# Minibinder substitutions at a helical site on ribonuclease VapC

A tryptophan is the most distinctive residue of this site on the bacterial ribonuclease VapC, where it lies among small nonpolar residues and several arginines. The binder is a 66-residue helical miniprotein. All structures and binding effects described here are computed, and none has been measured.

Target sequence: MLVLDTHVAVWWAGDPRRLGRAARARLAAAERLGIPAIVFWEIALLVRKRKLDLGMPVSAWTQAIQTVPRVEALPLTPEIAVRADELEMHHDPADRFIVATALRHGAPLVSKDRLMRSLRFVETIW

Starting binder sequence: SEEELEKLREFLAKVFLMMNQYLFDLLVAAEESGDDGEEVEEIEDEFEEFYKMFKKAMKAIEKEAQ

Here is the predicted structure of the unmutated complex.
């Protein structure tokens, strides 16, 4: 399984040319792609703030992405939420939930974000 | 006909994702083959044309919803 952060999920679904070459190769080969539940919230927020354009309504995007074989929406459980607060990393709550989700599943995180890629306790792919 | 428009939005979104996954797989295969970049550029052009067509279709749906 690979876990996708917010921008990777959007790029993979809508503009994979923006993905790094190594990230594309790994995403194509992976049997399972996990999207943390918090990512859907962050996408909705970014669209509302006009910082992200999906080209379609968020509800349509959310429904369509979950019909893709090998895509799994990963729930934000109480265990993941508590773990997110314990991580020694930067304060962004969405980033904490994303990393905690990847750790819960023992999965690499696909991310371009420099701060995410600097973490020594989670494997990152770009 | 609002129900019909919502079904059309959902269908178009699914078609978009399917086509993107198809083109994504082609792009990765071309990159792994070690091509001189011509095939990659052609596939990237297909992404751009498909995206433009999709945006036009979604815009037309939103006009009908008004």
């Amino acid at each position: 399984m690979l876990v996708l952060d917010t921008h990777v999920a959007v790029w993979w679904a809508g503009d994979p040319r923006r993905l790094g070459r190594a990230a594309r190769a790994r995403l194509a080969a992976a049997e399972r792609l996990g999207i943390p539940a918090i990512v859907f919230w962050e996408i909705a927020l970014l669209v509302r703030k006009r910082k992200l354009d999906l080209g379609m309504p968020v509800s349509a995007w959310t429904q369509a992405i979950q019909t893709v074989p090998r895509v799994e929406a990963l729930p934000l459980t109480p265990e993941i939420a508590v773990r997110a607060d314990e991580l020694e990393m930067h304060h962004d709550p969405a980033d904490r939930f994303i990393v905690a989700t990847a750790l819960r599943h023992g999965a690499p995180l696909v991310s371009k974000d420099r701060l995410m890629r600097s973490l020594r306790f989670v494997e990152t792919i770009w | 006909s609002e129900e019909e428009l919502e079904k059309l939005r959902e269908f178009l979104a699914k078609v978009f994702l399917m086509m993107n996954q198809y083109l994504f797989d082609l792009l990765v295969a071309a990159e792994e083959s070690g091509d001189d970049g011509e095939e990659v550029e052609e596939i990237e052009d297909e992404f751009e044309e498909f995206y433009k067509m999709f945006k036009k279709a979604m815009k037309a749906i939103e006009k009908e919803a008004q």

Each design is compared with the baseline, the best design up to that point. Substitutions always refer to the binder.

## Helix 1 beside the target's Trp12

The bottom line on p.Phe24Glu with p.Glu31Ala is much poorer predicted binding. In the baseline, binder Phe24 lies against target Trp12, Pro16, Arg24, Leu27 and Ala28, while binder Glu31 forms salt bridges with target Arg21 and Arg24. The variant cannot be placed reliably on the target. Putting a charge on a largely nonpolar patch and removing the salt bridges could both be costly, and this design does not separate them.

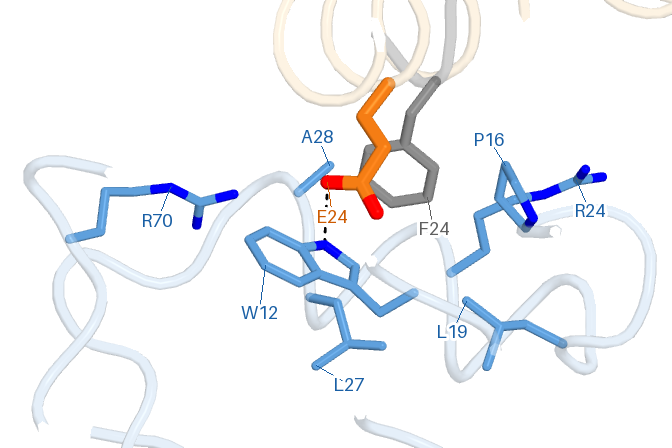
Close-up of p.Phe24Glu, with the old side chain gray, the new one orange, and target residues including Trp12, Pro16, Arg24 and Leu27 blue. Dashes in these pictures mark polar contacts in a single prediction; only those that persist from model to model count as bonds in the text.

In the variant carrying p.Lys7Arg and p.Gln21Glu, the binder's modelled hold on the target is weaker. Binder Lys7 has no consistent partner, whereas Gln21 rests against target Trp12. A carboxylate may suit that aromatic neighbor less well than a neutral amide, but the variant's position is too uncertain to confirm this or to clear Arg7.

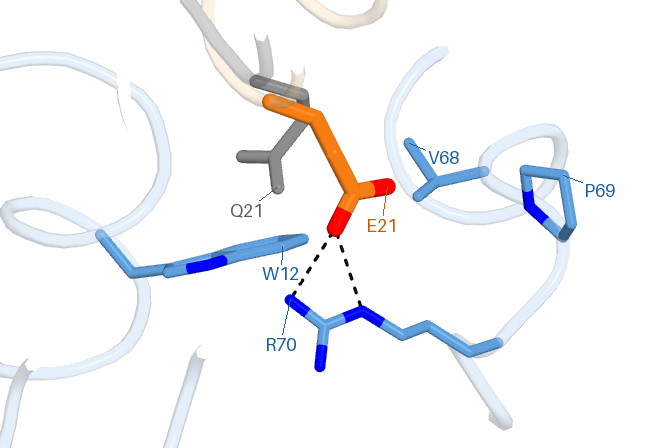
Close-up of p.Gln21Glu with target Trp12, Val68, Pro69 and Arg70.

## Helix 2 over the target's Pro16

Consider p.Phe47Tyr, which is predicted to leave binding about the same. Binder Phe47 touches target Pro16 and Arg17, and tyrosine keeps only the proline contact. An aromatic ring against the proline may be sufficient here. The baseline retains phenylalanine.

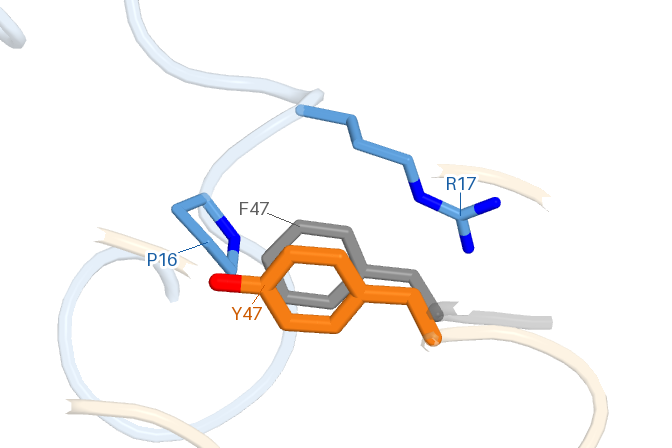
Close-up of p.Phe47Tyr with target Pro16 and Arg17.

The p.Phe47Lys design counts as a loss for predicted binding. Lysine forms a salt bridge with target Asp15 but gives up the ring's contacts with Pro16 and Arg17. Binder Leu27 now reaches target Pro16, while binder Phe16 and Asn20 lose target Gly14, and binder Glu44 loses its backbone hydrogen bond with target Arg17. Taken with the tyrosine result, this suggests that the ring is worth more than the new charge pair.

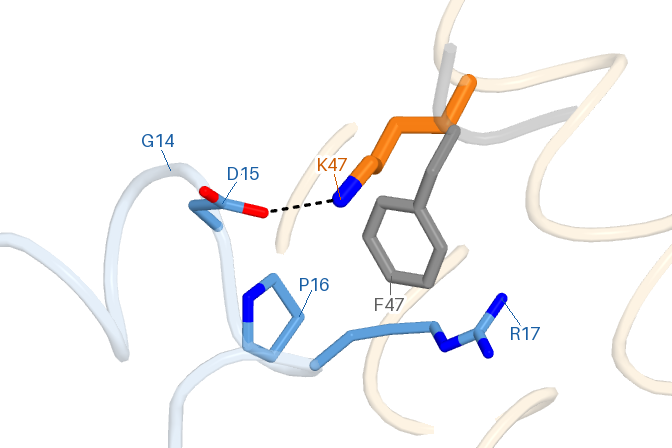
Close-up of p.Phe47Lys with target Gly14, Asp15, Pro16 and Arg17.

## Along the face of helix 1

For p.Lys14Ala with p.Gln21Leu, the net result is poorer predicted binding. Baseline Lys14 touches target Ala64 and Gln21 touches target Trp12, but no dependable arrangement emerges for the variant. Alanine shortens the reach of position 14, and leucine removes the ability of position 21 to hydrogen bond through its side chain. Either could be responsible.

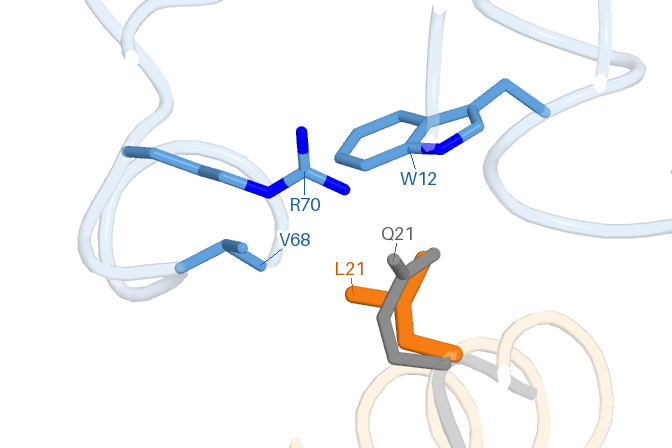
Close-up of p.Gln21Leu with target Trp12, Val68 and Arg70.

With p.Val28Ile, the binder's computed grip is weaker. Binder Val28 sits against target Arg24 and Ala28, whereas the isoleucine variant has no well-defined placement. Because isoleucine only adds a carbon to the same branched, nonpolar framework, the result may reflect limited room.

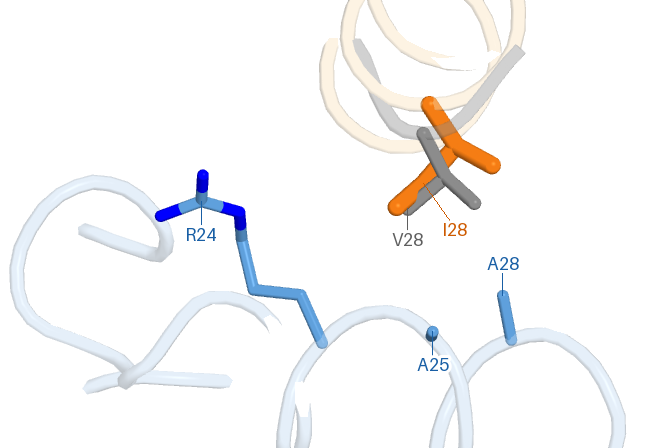
Close-up of p.Val28Ile with target Arg24, Ala25 and Ala28.

## Acidic binder residues near the target's arginines

Consider p.Glu44Asp, which is expected to improve binding. Binder Glu44 touches target Arg17 and shares a backbone hydrogen bond with it. Aspartate keeps the contact and forms a salt bridge in place of that bond, probably because its shorter side chain positions the carboxylate better for the arginine. This design becomes the baseline.

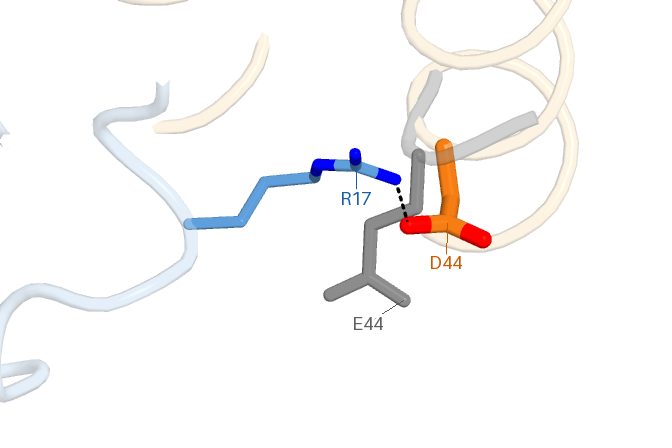
Close-up of p.Glu44Asp with target Arg17.

The p.Glu32Asn design rates as neutral for predicted binding. Neither side chain engages the target consistently, which fits the lack of effect. Elsewhere, binder Asn20 gains contact with target Pro16, binder Gln21 loses a hydrogen bond to the backbone of target Trp12, and binder Asp44 lies less closely against target Arg17. The substitution is not kept.

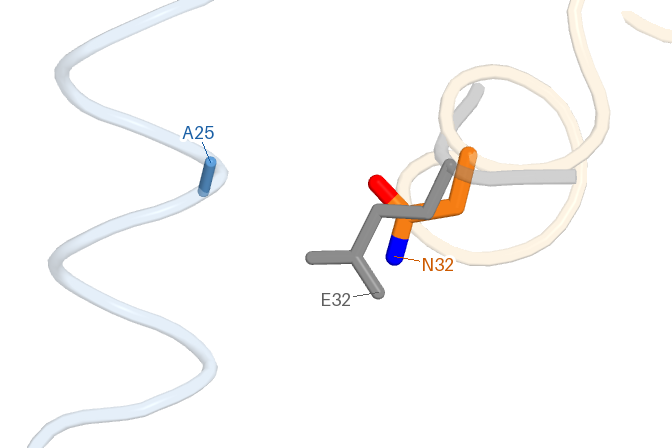
Close-up of p.Glu32Asn with target Ala25.

## The patch around the target's Ile65 and its flanks

The upshot of p.Leu17Met is improved predicted binding. Binder Leu17 touches target Ala64 and Ile65; methionine keeps both and also reaches Ala13, Trp61 and Val68. Its longer, unbranched side chain appears to fill this nonpolar patch more completely. Binder Asn20 shifts from target Gly14 to Pro16 and takes over from binder Gln21 in hydrogen bonding to the Trp12 backbone, while Gln21 gains contact with target Val68. Met17 joins Asp44 in the baseline.

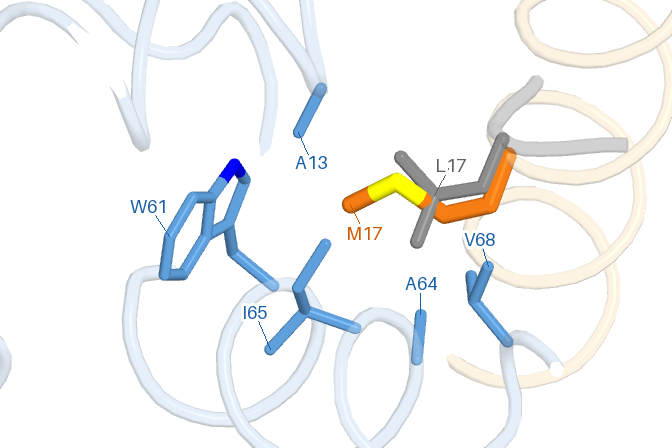
Close-up of p.Leu17Met with target Ala13, Trp61, Ala64, Ile65 and Val68.

In the variant combining p.Arg9Ser and p.Asp25Phe, the modelled hold is essentially unchanged. Serine touches target Pro57, as arginine does. Binder Asp25 has no regular partner, but phenylalanine reaches target Ala28, and binder Glu10 gains contact with target Ala60. The two substitutions may each matter little or may offset each other. The baseline stands.

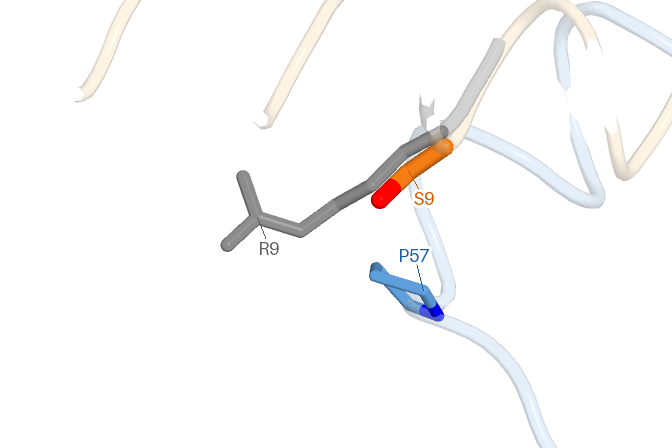
Close-up of p.Arg9Ser with target Pro57.

## Helix 2 along the target's Gly14 to Arg17

Consider p.Lys14Leu with p.Tyr51Phe, a pair predicted to worsen binding. Binder Lys14 rests against target Ala64, whereas leucine only grazes Ala64 and Thr67. Binder Tyr51 hydrogen bonds to target Asp15 and the Gly14 backbone; phenylalanine lacks the hydroxyl and no longer engages the target.

Binder Ala13, Met18 and Asn20 gain contacts with target Met56, Pro69 and Gly14, respectively, but hydrogen bonds from binder Asn20 to target Trp12 and from binder Glu31 to target Arg21 disappear. Both substitutions reduce direct contact, so the decline cannot be assigned to one.

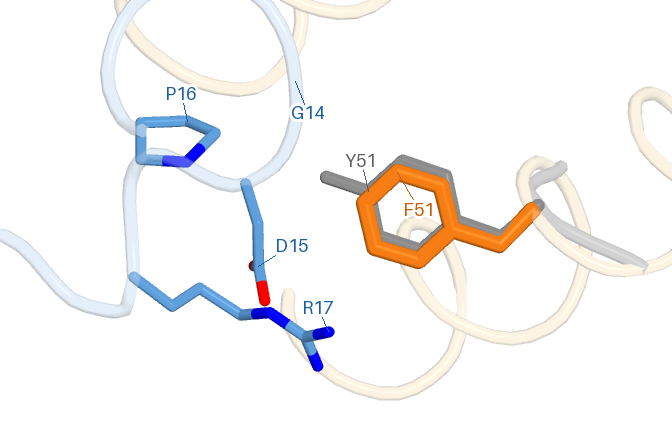
Close-up of p.Tyr51Phe with target Gly14, Asp15, Pro16 and Arg17.

The p.Glu48Asp design is best described as neutral for predicted binding. Both acids form a salt bridge with target Arg17, suggesting that this position tolerates either length. The baseline keeps Glu48.

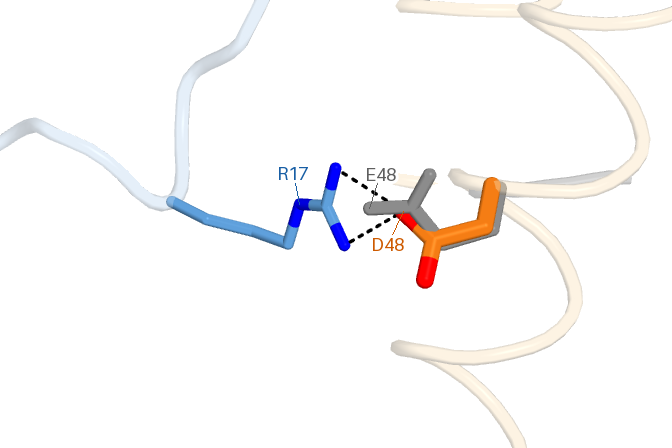
Close-up of p.Glu48Asp with target Arg17.

## The edges of the interface

For p.Glu62Gln, the overall result is poorer predicted binding. Neither residue, near the end of helix 2, has a consistent target partner. Binder Tyr51 loses its contact and hydrogen bond with target Asp15 and touches Gly14 instead, but these distant changes do not clearly explain the outcome.

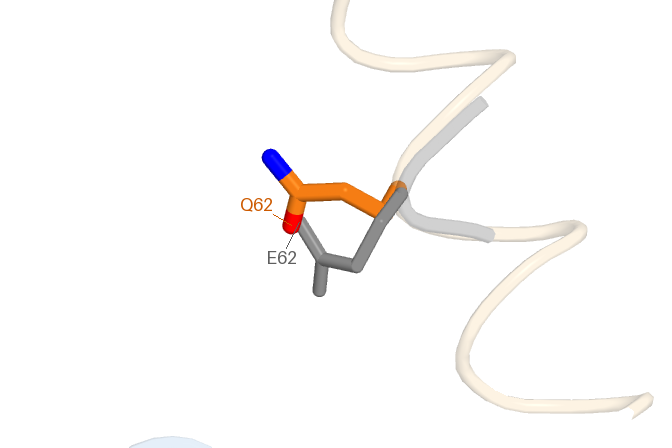
Close-up of p.Glu62Gln, with no target residue near enough to be drawn.

In the p.Val28Asn variant, the computed hold is much weaker. Asparagine keeps valine's contact with target Ala28 but loses target Arg24. Binder Phe24 also parts from target Leu27, binder Lys14 leaves target Ala64, and binder Tyr51 trades its hydrogen bond with target Asp15 for contact with Gly14. Since the larger isoleucine also fares worse, position 28 appears to need a side chain that is both compact and nonpolar.

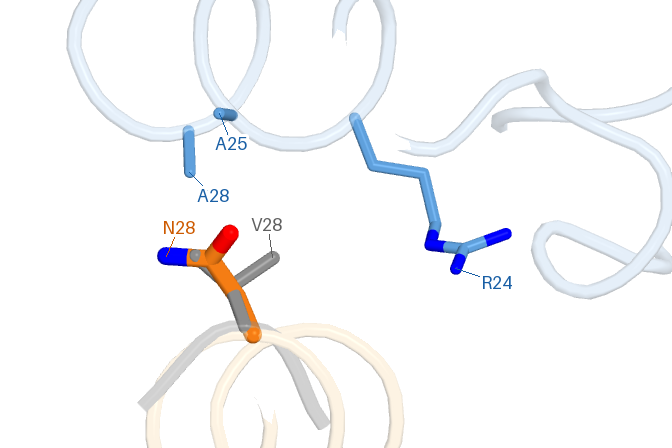
Close-up of p.Val28Asn with target Arg24, Ala25 and Ala28.

Consider p.Phe54Asn, which is expected to worsen binding greatly. Binder Phe54 lies against target Met56, whereas asparagine only brushes Gly55 and Met56. Binder Lys55 gains a salt bridge with target Asp53, but binder Arg9 loses target Pro57 and binder Tyr51 loses its hydrogen bond with target Asp15. A small polar amide is probably a poor replacement for a ring that covers the methionine.

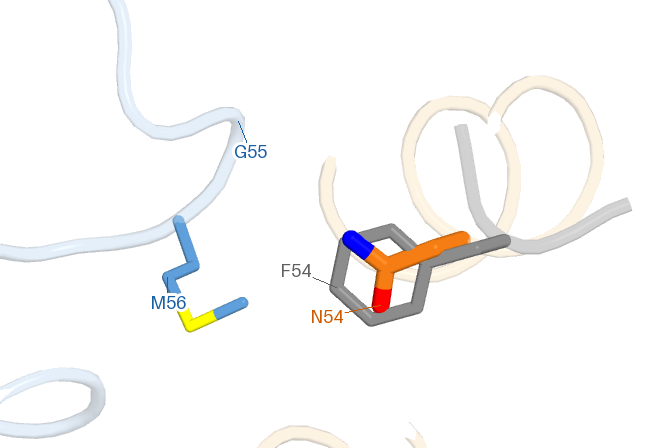
Close-up of p.Phe54Asn with target Gly55 and Met56.

## Contacts with the target's Ala28 and Arg17

The combination of p.Asp25Phe and p.Glu48Asp counts as a gain for predicted binding. Binder Phe25 adds contact with target Ala28, which Asp25 lacks, and Asp48 preserves the salt bridge with target Arg17. Binder Met18 reaches target Pro69, binder Gln21 regains its hydrogen bond to the target's Trp12 backbone, and binder Asn20 moves its bond from that backbone to Gly14. Binder Tyr51 loses its hydrogen bonds to target Gly14 and Asp15, so these appear dispensable in this setting.

Asp48 is neutral alone and Phe25 is neutral alongside Ser9, so neither can be credited by itself. Both are carried forward.

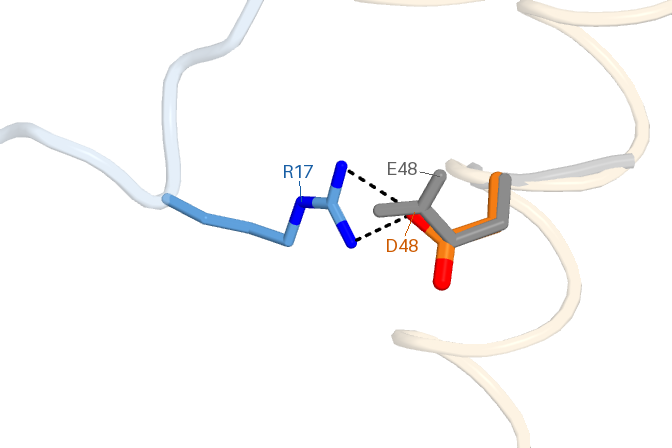
Close-up of p.Glu48Asp with target Arg17.

## The resulting complex

This last design is the best overall and carries p.Leu17Met, p.Asp25Phe, p.Glu44Asp and p.Glu48Asp. Its interface is modelled with confidence, and it is predicted to bind far better than the starting design.

Final binder sequence: SEEELEKLREFLAKVFMMMNQYLFFLLVAAEESGDDGEEVEEIDDEFDEFYKMFKKAMKAIEKEAQ

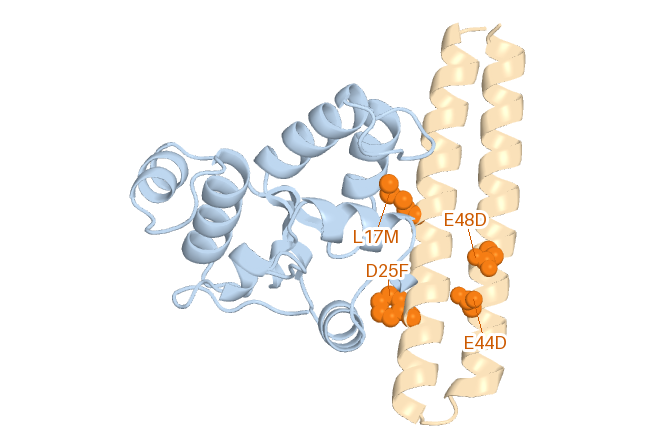
The whole final complex, with the target pale blue, the binder pale orange, and side chains that differ from the start as orange spheres.

## What the site favors

The predictions favor nonpolar side chains fitted closely to the target. On binder helix 1, these are a long, flexible methionine at 17 for the patch around target Trp61 and Ile65, and a compact valine at 28 against target Arg24 and Ala28. On helix 2, they are phenylalanine or tyrosine at 47 over target Pro16, and phenylalanine at 54 against target Met56. Binder Phe24 and Gln21, both beside target Trp12, also appear worth keeping, as do Lys14 and Glu31, although each is changed only in paired substitutions.

Acidic side chains suit target Arg17, with aspartate preferred at binder position 44 and either acid tolerated at 48. Binder Phe25 is favored in combination with Asp48. The predictions argue against extra bulk at 28, asparagine at 28 or 54, and exchanging the ring at 47 for a lysine salt bridge. They also disfavor glutamine at 62, a reminder that positions without direct target contact are not always free to change.